# Nanobody edits against a DUF2442 domain-containing protein

The target was a DUF2442 domain-containing protein from Bdellovibrionales.

Target sequence: MIKAIRVVADDNFNITVDLEDGRTIRFEMNFIKSESGPVVDPLRQIFEFKKVFVRNGIVTWPSGYDIDPYFLVERGVPVDKDKTA

Starting nanobody, numbered sequentially along the chain: QVQLVETGGGLVQAGGSLRLSCAASGRTFYIQNMAWFRQAPGTEREFVALIRYGGNAYYADSVKGRFVISRDNDKNMAYLQMNSLKSEDTAIYYCGALKGVGISGYRNPENIDYWGQGTQVTVSS

In silico complex, binder last:
């Protein structure tokens, strides 16, 4: 089972996700700008996009939008995260 | 930019089974979830089942235990195995695809990004 443990958003509609198994995944989400619907619409505002969090191992927004962790791994880009800690 | 094509509909006796297929083509890279909805004459389109990319499945109460959704991510296919069919299951069945709408939004047809043209399922008594 793949679980997210941390997520951060940048100012360009990208997220970086740390997984429990030690991988870090970058996922670009500019595609939401061409989406519509009650759950995705709030995410097009950068202030709301940056409210992303992890719930039960799943990357989630307050609107209820989420990202399947298997999808994240398959479609995202693994990154060699620079260590600051 | 995504096309969905449903197959497998038809006429079946009550108690029988059918298997629906949905093929997604085009720019499928960002599709996370695939779903089935249905619509009977004079009603609104209603949720039937959803399958997440990782294989977790969710069902309307009316079909739980009788229908099984599955998918093949490599082929961009979703399937609906319909068992113990009832006359109330008669409807046009639509495949839907979602880029990233999560668990709380998938039951609302307004959150579906792409629809197929539908396939008729008719259950005779």
């Amino acid at each position: 089972m793949i679980k997210a443990i941390r997520v951060v958003a940048d100012d360009n509609f990208n997220i970086t996700v740390d997984l429990e198994d030690g991988r870090t995944i970058r996922f670009e989400m500019n595609f939401i700008k061409s989406e519509s619907g009650p759950v995705v619409d709030p995410l097009r505002q950068i202030f709301e996009f940056k409210k992303v969090f992890v719930r039960n191992g799943i990357v989630t927004w307050p609107s209820g939008y989420d990202i399947d962790p298997y999808f994240l791994v398959e479609r995202g880009v693994p990154v060699d995260k620079d260590k600051t800690a | 930019q995504v096309q969905l094509v449903e197959t497998g509909g038809g006429l079946v006796q009550a108690g029988g089974s059918l298997r629906l297929s949905c093929a997604a083509s085009g720019r499928t890279f960002y599709i996370q979830n695939m779903a089935w909805f249905r619509q009977a004459p004079g009603t609104e389109r209603e949720f039937v089942a959803l399958i997440r990319y990782g294989g977790n499945a969710y069902y309307a109460d009316s079909v739980k235990g009788r229908f099984v959704i599955s998918r093949d991510n490599d082929k961009n296919m979703a399937y609906l195995q319909m068992n113990s069919l009832k006359s109330e299951d008669t409807a046009i069945y639509y495949c839907g695809a979602l880029k990233g709408v999560g668990i709380s939004g998938y039951r609302n047809p307004e959150n579906i990004d792409y629809w197929g043209q539908g396939t008729q399922v008719t259950v005779s008594s």

All structures and effects on binding described here were computed by structure prediction, and none was measured in a laboratory.

## CDR3 and the target's loops

The first mutant combined G100K, I103M and D113G. In the starting template, G100 grazed the target's Y65 and D66, I103 grazed G64 and D66, and D113 lay near the like-charged E35. Predicted affinity was lower. K100 and M103 made only marginal contact, and G113 made no lasting contact. Removing an apparent charge repulsion did not give a net gain, though the cost could not be assigned to one edit.

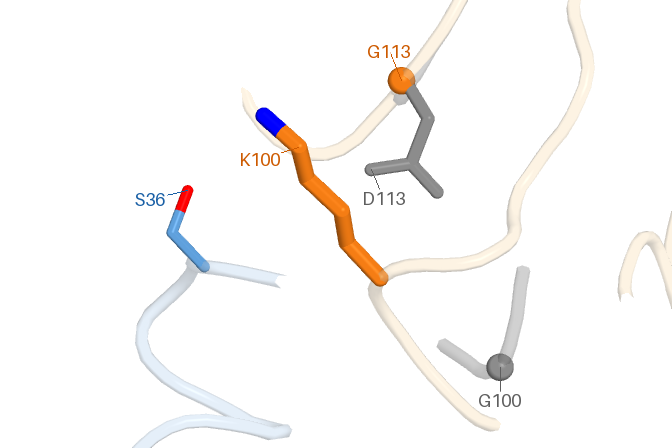
G100K and D113G near the target's S36, with old side chains in gray, new ones in orange and target residues in blue. Only one of the repeated predictions is pictured each time, with dashes for its possible hydrogen bonds; a bond that most other predictions lack is treated as absent in the text.

## CDR2 and the surface around the target's D66 and D68

R52K, Y53H and S104E were tested together. R52 formed salt bridges with the target's D66 and D68, Y53 lay against D68, Y70, F71 and E74 and hydrogen-bonded to E74, and S104 brushed S63 and G64. The mutant ranked lower. K52 only skimmed D68, H53 kept F71 and E74 but left D68 and Y70, and E104 made no stable contact. The binder's G54 also lost its backbone hydrogen bond to D68. Lysine and histidine apparently covered this surface less fully.

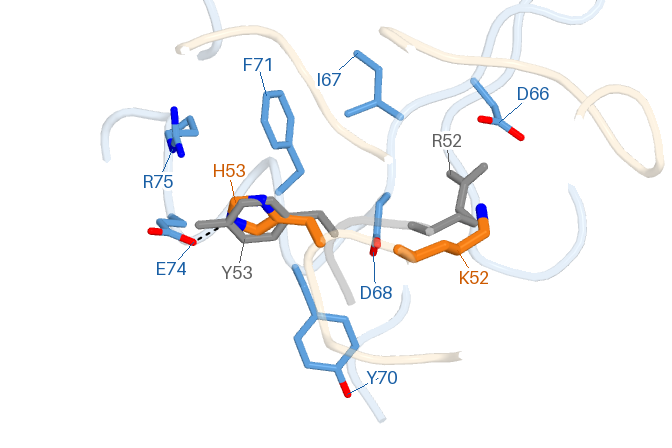
Y53H and R52K beside the target's D66, D68, Y70, F71 and E74.

R52L alone replaced the arginine that bridged the target's two aspartates. Predicted affinity decreased sharply, and the complex could not be modelled with confidence. Leucine offers neither charge nor side-chain hydrogen bonds, which probably made it a poor neighbor for the carboxylates.

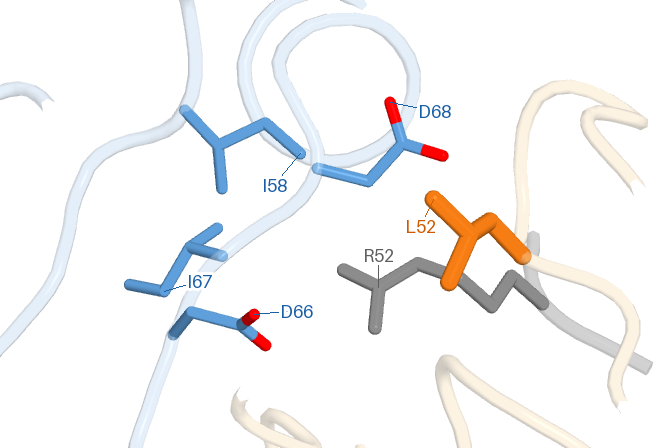
R52L with the target's I58, D66, I67 and D68.

R52N put a short, neutral amide in place of the same salt-bridging arginine. Predicted binding was reduced. N52 hydrogen-bonded to the target's D68 and the binder's G102 gained a backbone hydrogen bond to D66, but the salt bridges and the G54 bond to D68 were gone. Neutral hydrogen bonds seemed an incomplete substitute for the charged pairing.

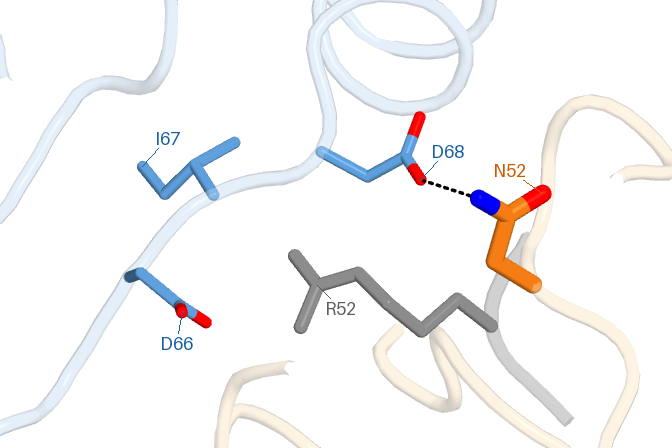
R52N facing the target's D66, I67 and D68.

Y30D, Y53G and G102H spanned all three binding loops. Y30 rested on the target's F27 and F31, Y53 covered the patch around Y70 and F71, and G102 lightly touched G64 to D66. The combination was predicted to be severely damaging and yielded no reliable pose. Removing aromatic rings from hydrophobic surfaces was a plausible cause, although the edits were not separated.

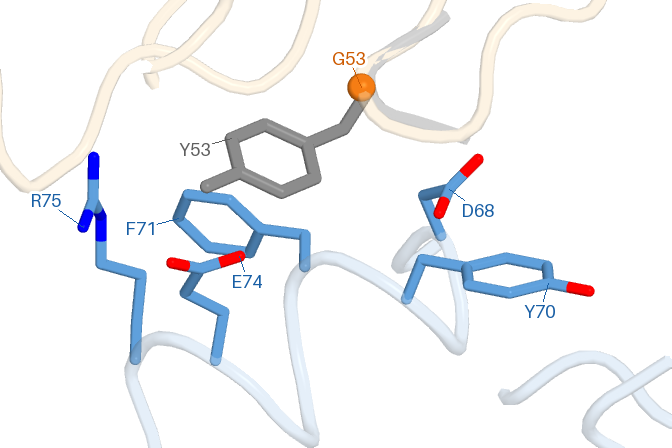
Y53G, laid onto the template's pose, with the target's D68, Y70, F71, E74 and R75.

R52V exchanged the arginine paired with the target's D66 and D68 for a small, branched side chain. This mutant ranked below the template. V52 scarcely reached D68, and the binder's V101 lost its packing on V39. Loss of the salt bridges again offered the likely reason, but the contacts did not explain why valine fared less badly than leucine.

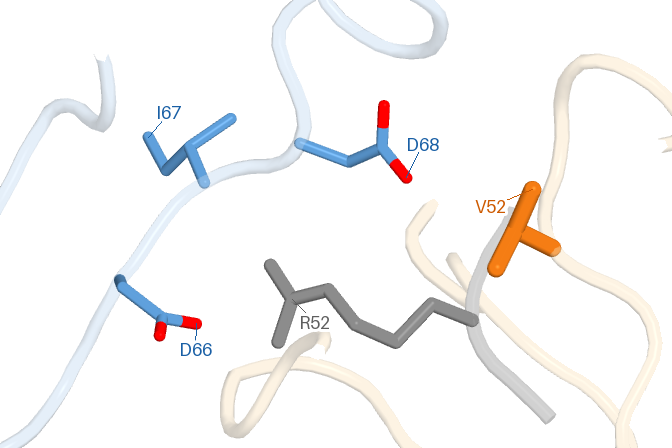
R52V next to the target's D66, I67 and D68.

## CDR3 between the target's E35 and Y65

K99G removed a lysine that lay against the target's E35 and formed a salt bridge with it. Predicted affinity increased, and this mutant became the template. G99 itself only grazed E35 and Y65, but other binder residues gained contacts: Q32 hydrogen-bonded to Y65, N111 hydrogen-bonded to the V39 backbone, and D113 packed against E35. Y30 lost contact with the target's F27. The extra room or flexibility probably let the loop settle in a way that outweighed the salt bridge.

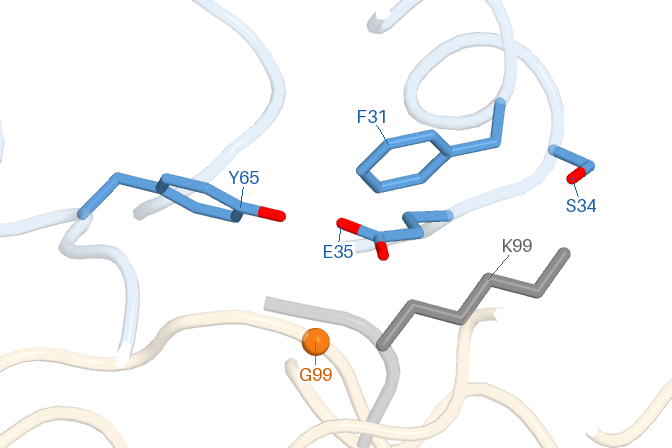
K99G among the target's F31, S34, E35 and Y65.

G100Y added an aromatic ring to a residue whose backbone now hydrogen-bonded to the target's Y65. The mutant ranked far lower. Y100 packed on Y65, but the backbone bond disappeared, as did the hydrogen bonds from the binder's Q32 to Y65, G102 to G64 and N111 to V39. Q32 and Y53 gained other hydrogen bonds, while the binder's D74 approached the like-charged target E74. The ring appeared to displace a closely fitted loop.

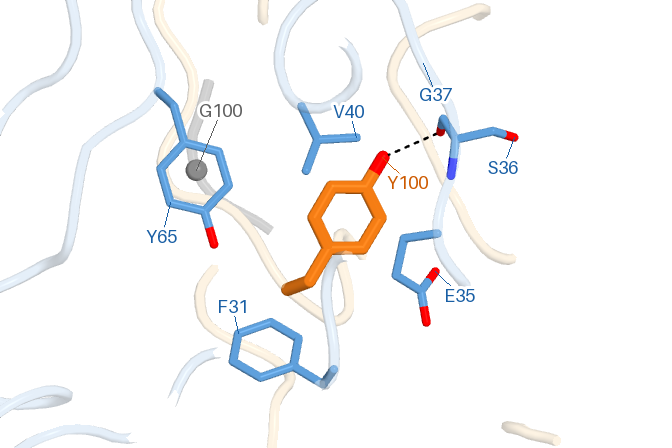
G100Y with the target's F31, E35, S36, G37, V40 and Y65.

G100R placed a long, positive side chain on the same glycine bonded to the target's Y65. Predicted binding was greatly reduced. R100 lay against E35 and hydrogen-bonded to the S36 backbone, but neither it nor the binder's Q32 kept a bond to Y65, and N111 lost its hold on V39. Together with the tyrosine result, this suggested little room for a large side chain, whatever its chemistry.

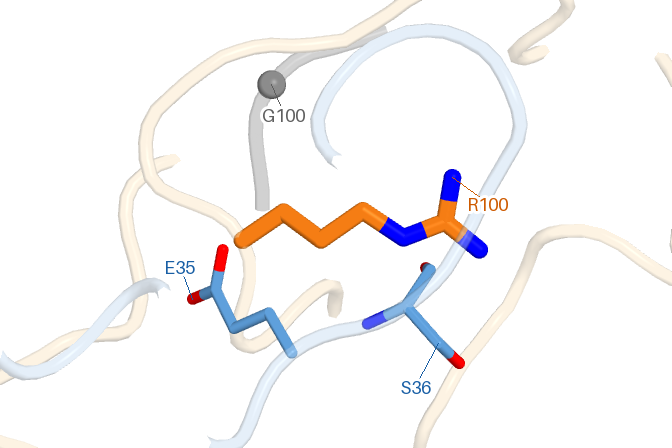
G100R beside the target's E35 and S36.

## CDR1, CDR2 and the target's helices

The next mutant carried Y30L, R52N and G54D. Y30 contacted the target's F31, R52 paired with D66 and D68, and the G54 backbone hydrogen-bonded to D68. Predicted affinity was much lower, with no trustworthy pose. R52N had already been unfavorable alone, and an added aspartate near the target's acidic pair may have compounded the loss. The part played by Y30L remained unknown.

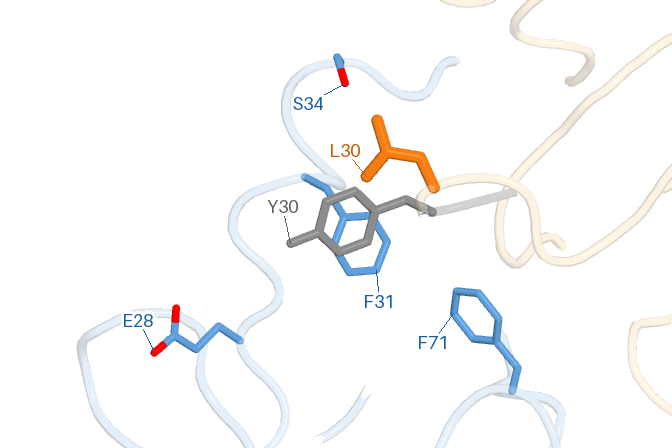
Y30L, laid onto the template's pose, with the target's E28, F31, S34 and F71.

Y53R replaced the ring that covered the target's D68, Y70, F71 and E74. The edit was predicted to be highly damaging. R53 formed a salt bridge with E74, made a backbone hydrogen bond to D68 and still touched F71, but it left Y70 and came close to the positive R75. The binder's N111 also lost its bond to V39. Broad aromatic packing probably suited this mixed surface better than a charge.

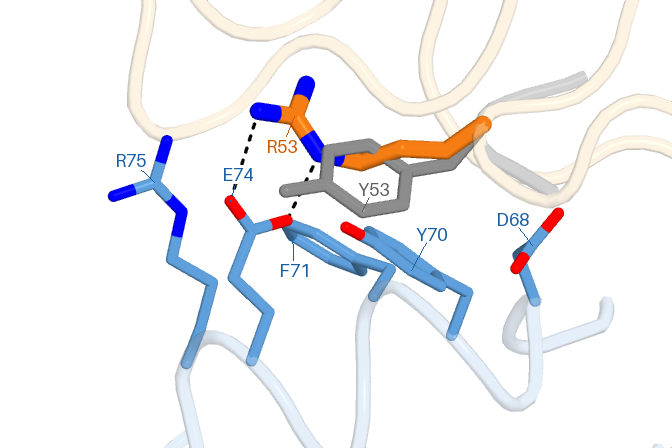
Y53R against the target's D68, Y70, F71, E74 and R75.

F29Y added a hydroxyl to a residue that packed against the target's R75 and hydrogen-bonded to it through the backbone. Predicted binding was essentially unchanged, and the template was retained. Y29 reproduced both interactions, and its hydroxyl apparently added nothing.

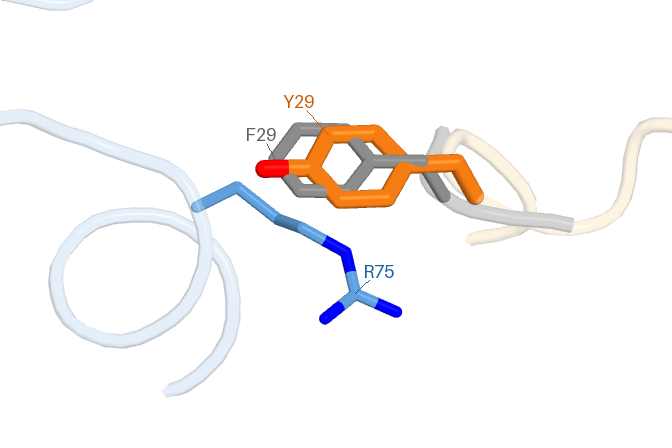
F29Y alongside the target's R75.

F29W, G54S and R107N followed. F29 lay on the target's R75, the G54 backbone bonded to D68, and R107 had no lasting target contact. The set was predicted to be tolerated, ranking about level with the template, and was not carried forward. W29 kept R75 and extended to F27 and F31. S54 added a side-chain hydrogen bond to D68 and packing on Y70, while N107 remained out of contact. The binder's Q32 lost its bond to Y65, which may have offset these gains.

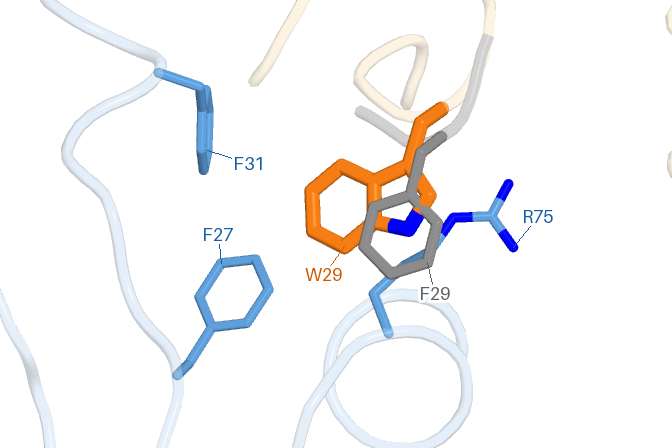
F29W with the target's F27, F31 and R75.

I31M, Q32M and R52K were then combined. I31 brushed the target's F71, Q32 packed on F71 and hydrogen-bonded to Y65 and the D68 backbone, and R52 bridged D66 and D68. Predicted affinity decreased steeply, and no confident placement emerged. Methionine cannot reproduce glutamine's hydrogen bonding, and K52 had earlier failed to keep the salt bridges, so the polar center of the interface was probably weakened from two sides.

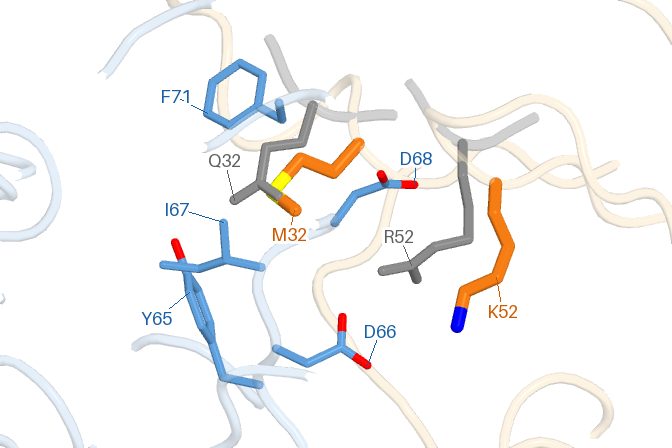
Q32M and R52K near the target's Y65, D66, I67, D68 and F71.

## Contacts across the three loops

G54S returned alongside L98G and E110D. G54 offered the target's D68 only a backbone hydrogen bond, L98 had no persistent target contact, and E110 skimmed S36, G37 and P38. The mutant ranked higher and became the template, with all three edits retained. S54 again added a hydrogen bond to D68 and contact with Y70, and the shorter D110 packed on P38. G98 stayed out of contact but may have altered the loop's shape. No edit could take sole credit, especially as G54S had also appeared in a neutral mutant.

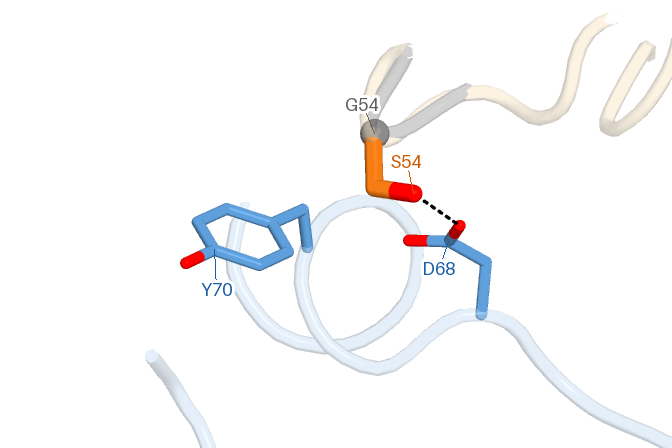
G54S with the target's D68 and Y70.

Y53F, G99L and G102D came next. Y53 covered the target's D68, Y70, F71 and E74, G99 grazed E35 and Y65, and G102 shared a backbone-to-backbone hydrogen bond with G64. Predicted binding was strongly reduced. F53 exchanged D68 for R75, L99 packed on E35 and bonded to Y65 through its backbone, and D102 kept G64 while forming a salt bridge with the target's R55. Despite further new contacts, the binder's Q32 and G100 lost their bonds to Y65, and D110 left P38. Filling the glycine positions may have disturbed the fit of CDR3, though Y53F could also have contributed.

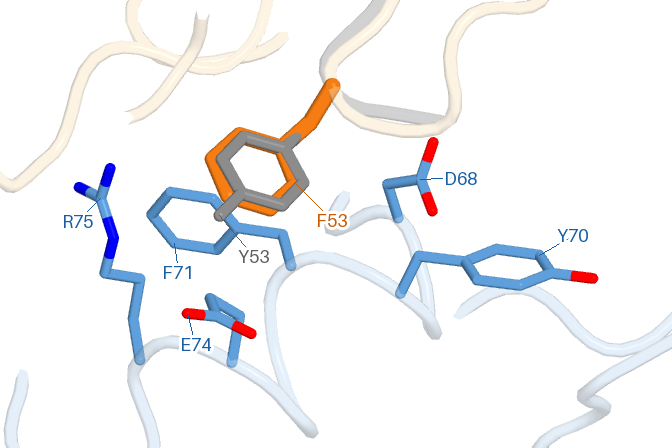
Y53F over the target's D68, Y70, F71, E74 and R75.

Another mutant joined Q32L, Y53E and G99L. Q32 bonded to the target's Y65 and D68, Y53 lay across the Y70 and F71 patch, and G99 sat lightly against E35 and Y65. It ranked far below the template, and its pose could not be reliably predicted. Plausible causes included the loss of the glutamine's amide, a negative charge near the target's D68 and E74, and renewed bulk at binder position 99.

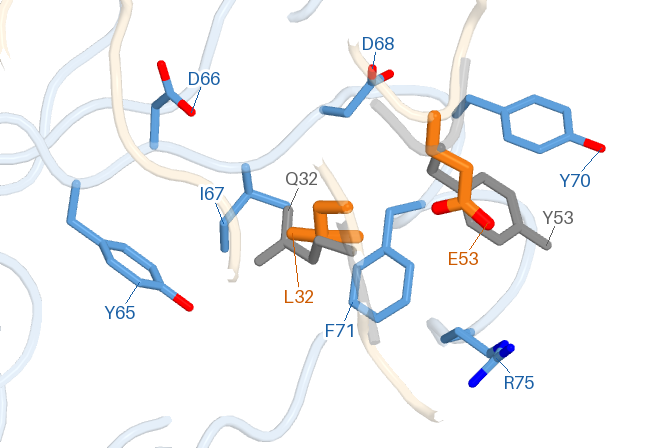
Y53E and Q32L with the target's Y65, D66, D68, Y70, F71 and R75.

Q32N, V101F and N111G were applied together. Q32 contacted the target's Y65, D68 and F71, V101 grazed V39, G64 and D66, and N111 packed on V39 and hydrogen-bonded to its backbone. Predicted affinity was far lower. The binder shifted, and N32 bonded to the D66 and D68 backbones and touched I67 but missed Y65 and F71. F101 and G111 made only faint contact. Some new contacts formed elsewhere, but the binder's G100 lost Y65 and D110 lost P38. Shortening one anchoring side chain and deleting another probably loosened the original fit.

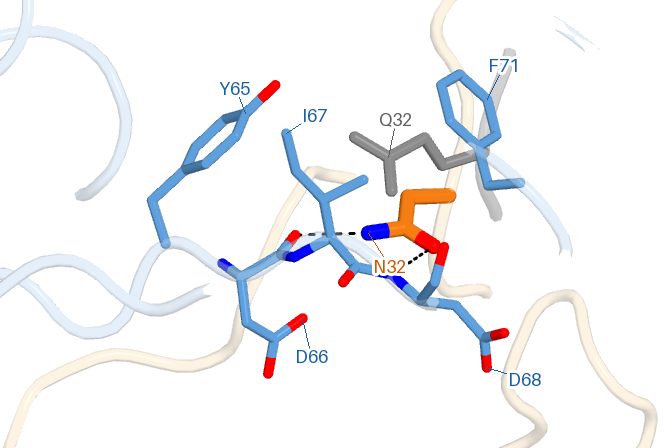
Q32N among the target's Y65, D66, I67, D68 and F71.

## The interface as a whole

The best design carried G54S, L98G, K99G and E110D. It ranked far higher than the starting nanobody, and its interface was predicted with confidence.

Final sequence: QVQLVETGGGLVQAGGSLRLSCAASGRTFYIQNMAWFRQAPGTEREFVALIRYSGNAYYADSVKGRFVISRDNDKNMAYLQMNSLKSEDTAIYYCGAGGGVGISGYRNPDNIDYWGQGTQVTVSS

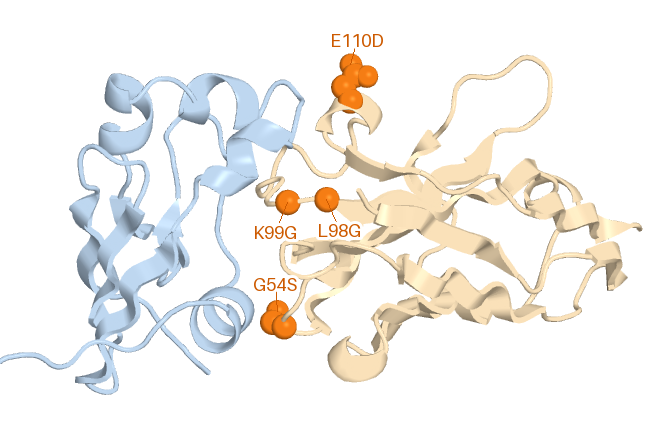
The final complex, with the target in pale blue, the binder in pale orange and side chains that differ from the start as orange spheres.

At the center, the predictions favored arginine at binder position 52, facing the target's D66 and D68 and salt-bridged to D66 in the final model. They also favored tyrosine at 53, spread over D68, Y70, F71 and E74. Glutamine at 32 linked the target's Y65, D68 and F71, although it was only ever replaced alongside other edits. At the edges, position 29 accepted phenylalanine or tyrosine against the target's R75, and tryptophan in combination, while the binder's Y30 rested on F31.

In CDR3, the predictions favored glycine at 99 and 100, with the backbones of the binder's G100 and G102 bonded to the target's Y65 and G64, and N111 holding V39. Serine at 54, glycine at 98 and aspartate at 110 were favored as a group.

The changes to avoid were shorter or uncharged residues at binder position 52, a charge in place of the ring at 53, and bulky side chains at 99 or 100. New salt bridges or packing did not raise predicted affinity when they came at the expense of the hydrogen bonds to the target's Y65 and V39.